# Designing a minibinder for TNF receptor-associated factor 4

This site on TNF receptor-associated factor 4 mixes exposed aromatic and aliphatic side chains with charged loops. A binder must cover the greasy surfaces without leaving nearby polar groups short of partners. All structures and binding effects here come from prediction, not laboratory testing.

Target: EPGPASLGTWPPLSPLLSPQCPKVSLGRHLEENTKLHLGLMGALVARQRQELVDLRREVEELAVGSEGVLIWKIADYGRKLQEARLRSNYESFSPPFYTHRYGYRLQVSVFLNGNGSGEGSHLSVYIRVLPGQYDNLLEWPFAYRVTFSLLDQSDPSLSKPQHITETFLPDPAWKNFQKPGTRRTSLDESLLGFGYPKFISHEDIKKRNYVRDNAVFIKASVEIPPKIIS

Starting 90-residue binder: MAEELEDNLRNFINIAKKVKKKDIMEGQLKQRLKLASKYLSEEDIERLKEKGYALIDAVAEGKLPEEEFERRGNALIEMLREAIERAKRR

Modelled complex:
């Protein structure tokens, strides 16, 4: 019954069961204190939710290496593929990631059962630019080479891995990679970005150990110029 | 909204100018038409799809002069504008 210790503010319970509270009104006093505690608990939950959002964002920034690489594990592959076959346009999203500290915020997505010309027969992969915390410090449009890979999980001691790889260089004329929010469009959040509808066929994915332990790994890498060390 | 849909389709045309792989162009067009389908009739979407895929086929064949590409791209945009006007009257 101590007040919420995690609120960051511990409201005093000084108006609680004071000697000035007659016995007849004790029940009413307790009810009002309960409502006060519930309100404080609601505020605590809201603050903790915001702190989790903030912490998650901070962890996201710290996890981004200077190499501009995301390695995304898609677990439970069989079930997700089956679900994607039953639900038209089933798209799975990677965690957002930054290309480097204070860099661009990006996100990869896949259609395990394909999109566009690959629908029903391929895995499709896409990348898009998200609004990032440091966008005002960056050059726009985003114009760094992007490489997608589906990682071959074969044991390297037994066979040479053969990753599936596709690379593109964004063109400055494409709006896909303009600074988020500079397009005057409510459609910004719904744009899929750029990628490969026929990244790998379902037939080809079975030819090597791209799927292992019911999971696949999608790698996305962005070529960031090396830092200049002074 | 009309400006947003037009800008979106122009972006497809800009991509098709540089990327001449059929599957990539089809994916980009499909994505944009899927977004437009929230606002335009199914009939107009099918017309845009037919004309857009025909342009993609011509670009992928590698025999489409730049002037003709621009003309057909502009025609596709005009078709979109007409579809938007029809949607406004509904």

Each variant mutates the template, the best binder so far, and is compared with it.

## N8→W + Q31→H

Q: Binder N8 grazes the target's L187 and L191, while Q31 rests on target L192. How would N8→W + Q31→H change the interaction?

A: It would greatly strengthen it, the prediction says, and this becomes the template. W8 packs against both leucines. H31 lies on target L191 and L192 and hydrogen-bonds to the backbone of S190 and L192. Both rings plausibly improve coverage, though neither is tested alone.

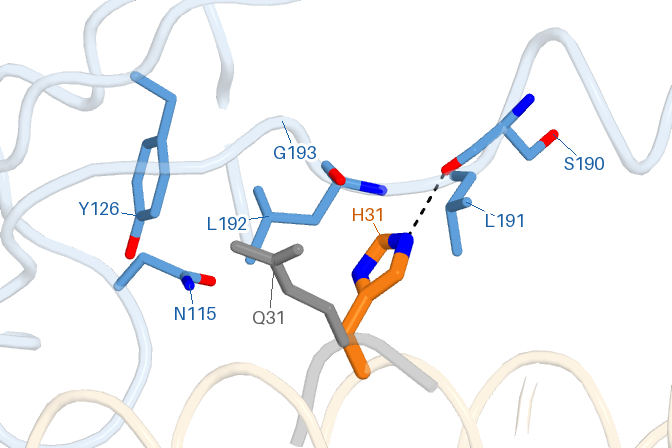
Q31→H near target S190, L191 and L192, with the old side chain gray, the new one orange and target residues blue. The close-ups each come from a single predicted structure, whose polar contacts are dashed; some don't hold up in repeat predictions, and the text doesn't count them.

## A2→D

Q: Binder A2, in helix 1, has no steady target contact. Does A2→D cost us anything in binding?

A: Yes, some predicted binding is lost. D2 makes no steady contact either, but W8 shifts from target L191 toward E189, so the effect may be indirect.

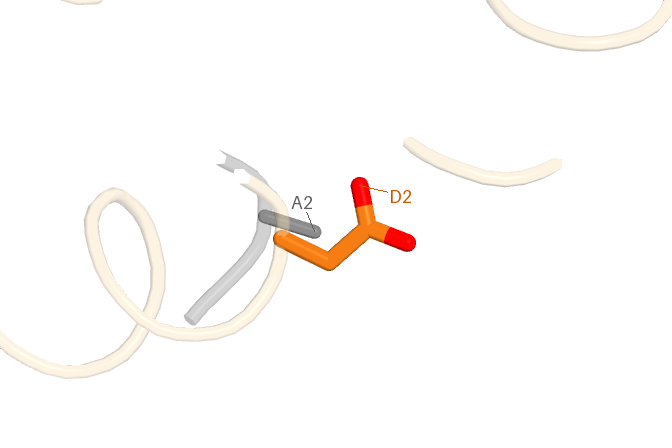
A2→D, with the old binder laid onto the new pose and no target residue close enough to draw.

## I15→V + K18→L

Q: In helix 1, binder I15 packs against target W174 and F194, while K18 lies on W174 and salt-bridges to target D171. Does I15→V + K18→L leave binding intact?

A: No, it severely impairs predicted binding, and no reliable pose emerges. Valine offers less bulk and leucine cannot pair with aspartate; either could be responsible.

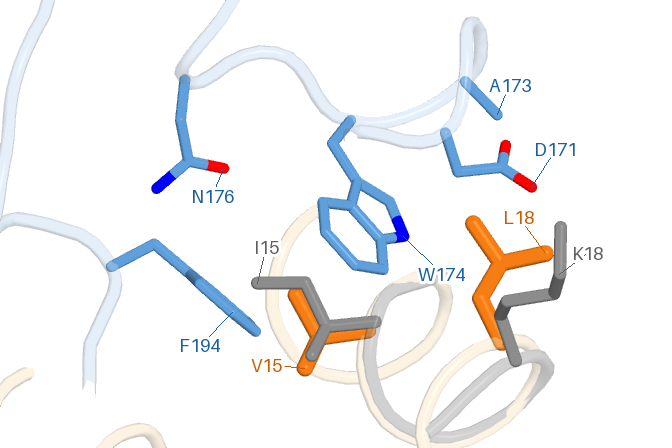
I15→V + K18→L laid onto the template's pose, near target D171, W174 and F194.

## K30→Q + N74→D

Q: Binder K30, in helix 2, brushes target G116 and E119; N74, in helix 4, has no steady contact. Does K30→Q + N74→D sacrifice binding strength?

A: No, predicted strength improves, and both mutations join the template. Q30 only skims target G116 and S117, and D74 stays off the interface. Binder N11 regains a hydrogen bond to target K175's backbone, but the contacts do not clearly explain the gain.

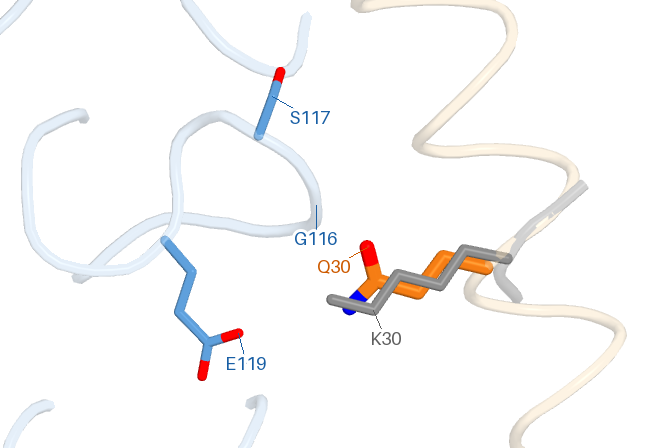
K30→Q near target G116, S117 and E119.

## G27→S

Q: Binder G27, in helix 2, makes slight contact with target N115, G116 and L192. What is the expected affinity change for the G27→S variant?

A: A large predicted increase, so S27 enters the template. It packs against target P197. The small side chain probably fills a gap, and replacing flexible glycine may steady the helix.

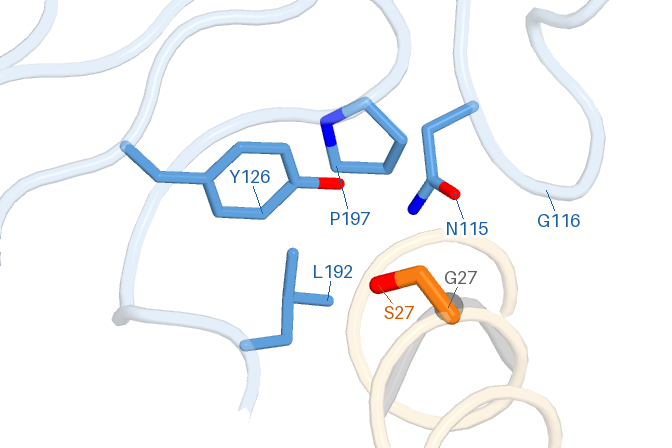
G27→S near target N115, G116, L192 and P197.

## H31→I + L80→F

Q: Binder H31 covers target L191 and L192 and bonds to the adjoining backbone; L80, in helix 4, lacks steady contact. Suppose H31→I + L80→F were present. Would this become a poorer binder?

A: Yes, a far poorer one in the model. I31 retains only target L191, and its side chain cannot hydrogen-bond. That is a likely cost, although F80, still off the interface, might disturb the fold.

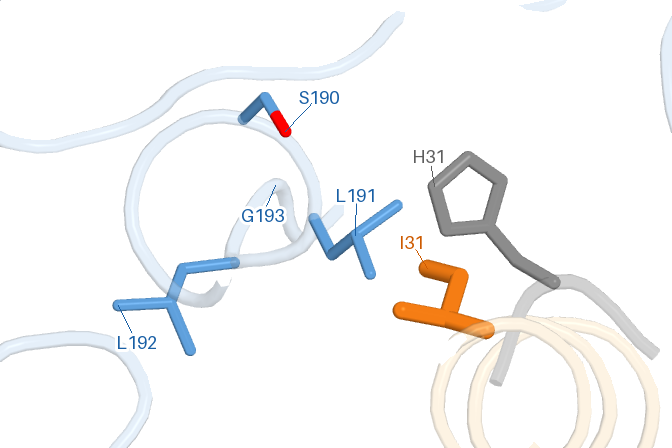
H31→I near target S190, L191, L192 and G193.

## N14→S + I15→M

Q: Binder N14 hydrogen-bonds to target A173's backbone and, through its own backbone, to W174. I15 sits on target W174 and F194. How would N14→S + I15→M change the interaction?

A: It is predicted to weaken it. M15 keeps both aromatic partners, but S14 loses both bonds, and binder N11 loses its bond to target N176. Serine may be too short, or methionine may displace its neighbors.

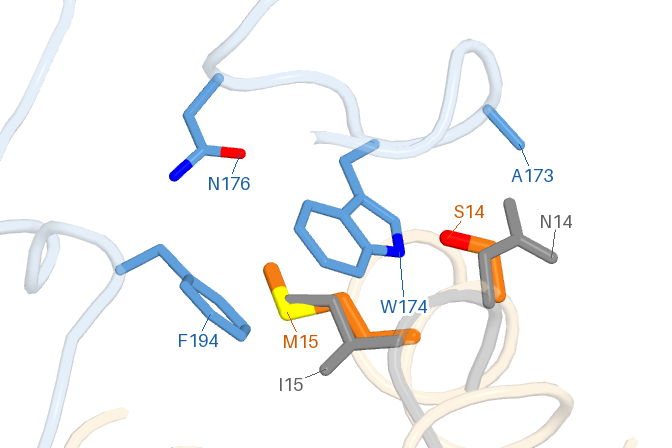
N14→S + I15→M near target A173, W174, N176 and F194.

## W8→Q + H31→Q

Q: Binder W8 now contacts target K175, N176, L187 and L191 and hydrogen-bonds to D188. H31 holds the target's S190–L192 stretch. Does W8→Q + H31→Q cost us anything?

A: Yes, a great deal of predicted binding. Q8 finds no steady partner. Q31 keeps its packing on target L192, but its backbone partner becomes G193. Slender amides probably cannot cover what the two rings do.

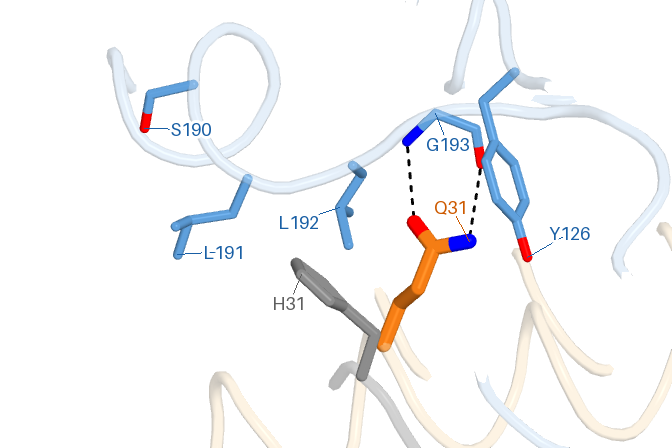
H31→Q near target S190, L191, L192 and G193.

## E4→L + R32→M

Q: Binder E4 hydrogen-bonds to target T185 but sits near the similarly charged D188; R32 leans on target L191. Does E4→L + R32→M leave binding intact?

A: No, modelled binding is impaired. L4 reaches target L187, while M32 makes no steady contact. Losing the T185 bond, R32's packing or both seems to outweigh any relief from repulsion.

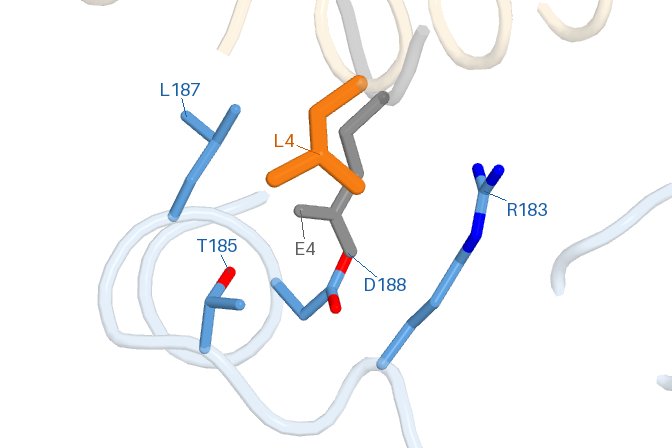
E4→L near target T185, L187 and D188.

## N11→K

Q: In helix 1, binder N11 rests against target K175 and hydrogen-bonds to N176. Does N11→K sacrifice binding strength?

A: Yes, predicted strength falls sharply, and the model cannot place the binder with confidence. A longer, positive side chain probably crowds this spot and repels target K175.

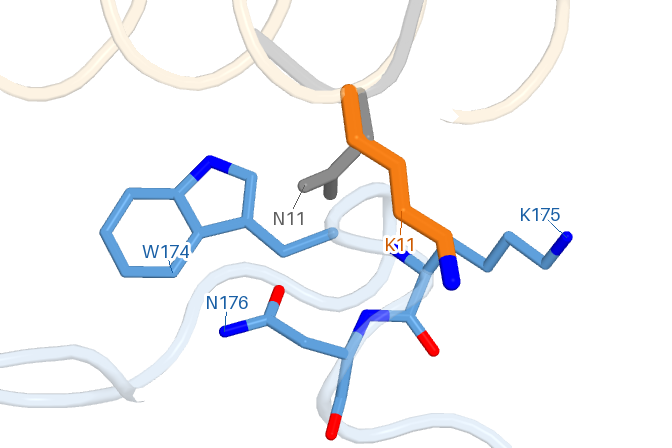
N11→K laid onto the template's pose, near target W174, K175 and N176.

## I15→L + K34→E

Q: Binder I15 contacts target W174 and F194, while K34, in helix 2, just reaches target N89. What is the expected affinity change for I15→L + K34→E?

A: A large predicted decrease. L15 keeps both aromatic contacts and E34 hydrogen-bonds to target N89, but binder N11 and N14 lose their bonds to target N176, A173 and W174. Leucine's different branching may nudge helix 1, though the charge reversal could also matter.

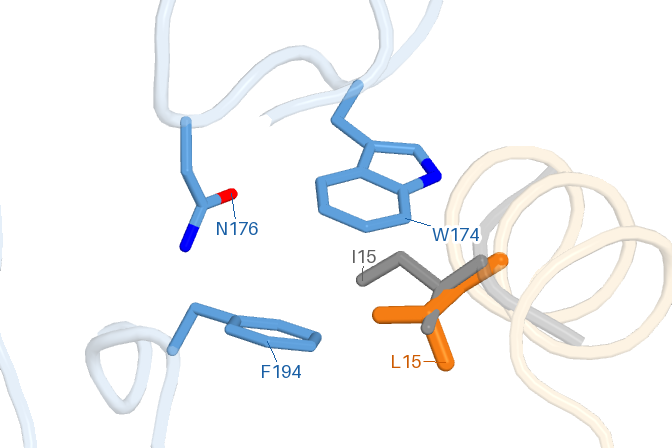
I15→L near target W174, N176 and F194.

## L35→G

Q: Binder L35, in helix 2, packs against target L187, S190 and L191. Suppose L35→G were present. Would this become a poorer binder?

A: Yes, a poorer one by prediction. G35 loses all three contacts, and binder W8 lets go of target L191 and D188. Leucine's reach likely completes a hydrophobic cluster that also positions W8.

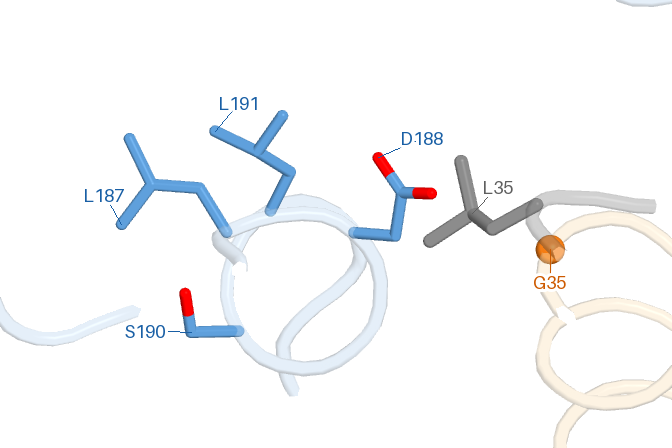
L35→G near target L187, S190 and L191.

## I15→M + L35→I

Q: Binder I15 covers target W174 and F194, and L35 covers target L187, S190 and L191. How would I15→M + L35→I change the interaction?

A: It would weaken it, according to the model. M15 retains its partners, but I35 touches only target S190, and binder K18 stops packing on target D171. Isoleucine seems to lack leucine's reach here, though methionine may share the blame.

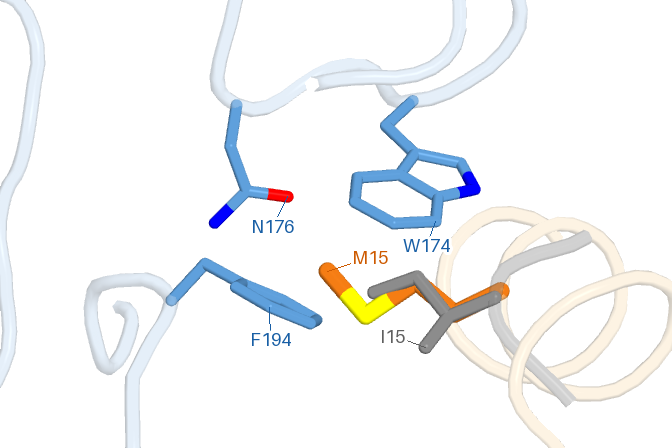
I15→M near target W174, N176 and F194.

## D7→Y + I24→L

Q: Binder D7, in helix 1, salt-bridges to target K175; I24, in helix 2, packs against target F194 and Y196. Does D7→Y + I24→L cost us anything?

A: Yes, predicted binding drops steeply, leaving no trustworthy pose. Tyrosine cannot form the salt bridge, and leucine may fit the aromatic surface less well. Their effects cannot be separated.

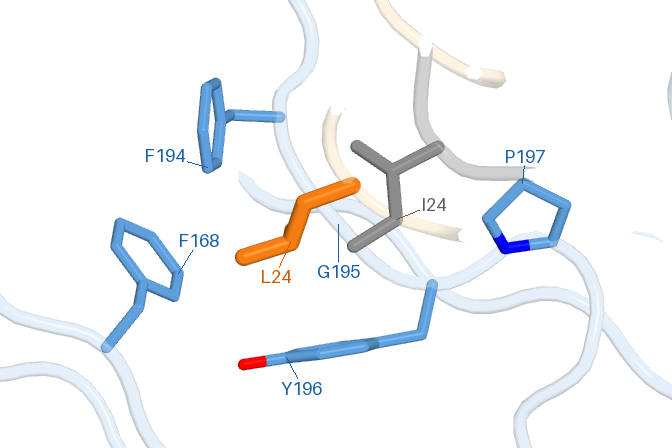
I24→L laid onto the template's pose, near target F194, Y196 and P197.

## W8→N + H31→Q

Q: Binder W8 spans target K175, N176, L187 and L191, while H31 bonds to the backbone of target S190 and L192. Does W8→N + H31→Q leave binding intact?

A: No, restoring these starting residues badly impairs predicted binding. N8 has no steady contact. Q31 still packs on target L191 and L192 and bonds to the backbone of L192 and G193, but misses S190. With so much retained at position 31, the missing tryptophan is the likelier cause, though it is not isolated.

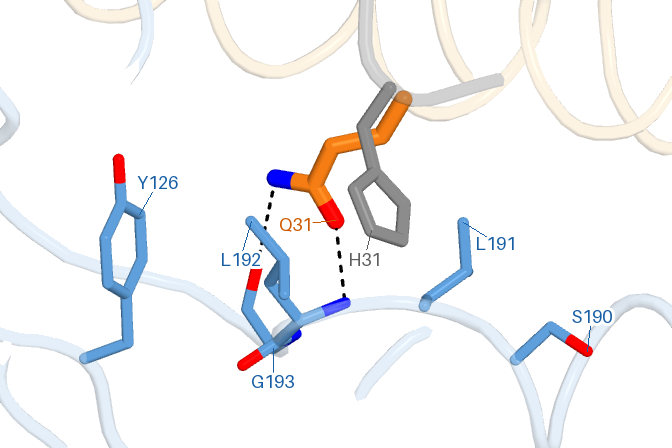
H31→Q near target S190, L191, L192 and G193.

## What the target wants

The best design carries N8→W + G27→S + K30→Q + Q31→H + N74→D. It has a confidently modelled interface and is predicted to bind far better than the start.

Final binder: MAEELEDWLRNFINIAKKVKKKDIMESQLQHRLKLASKYLSEEDIERLKEKGYALIDAVAEGKLPEEEFERRGDALIEMLREAIERAKRR

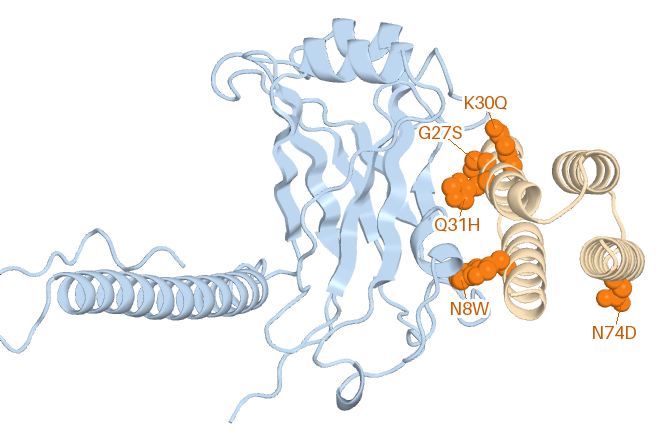
The final complex, with the target pale blue, the binder pale orange and side chains that differ from the start as orange spheres.

Around the target's L187–L192 stretch, the predictions favor a large aromatic at binder position 8, leucine at 35, and a histidine at 31 that both packs and hydrogen-bonds to the backbone. They also favor serine over glycine at 27, against target P197.

Binder I15, V19 and I24 provide branched hydrophobic cover for the target's aromatic W174, F194 and Y196. Every variant replacing I15 fares worse in prediction, although each carries a second mutation.

Along the target's D171–N176 loop, the predictions favor matched polar partners on the binder: an acid at 7, asparagines at 11 and 14, and a base at 18. Of these, only N11 is tested alone.

They argue against lysine at binder position 11, glycine at 35, aspartate at 2, and exchanging both interface rings for amides. Even swaps between similar hydrophobic side chains deserve caution, because keeping a residue's own contacts does not guarantee that its neighbors keep theirs.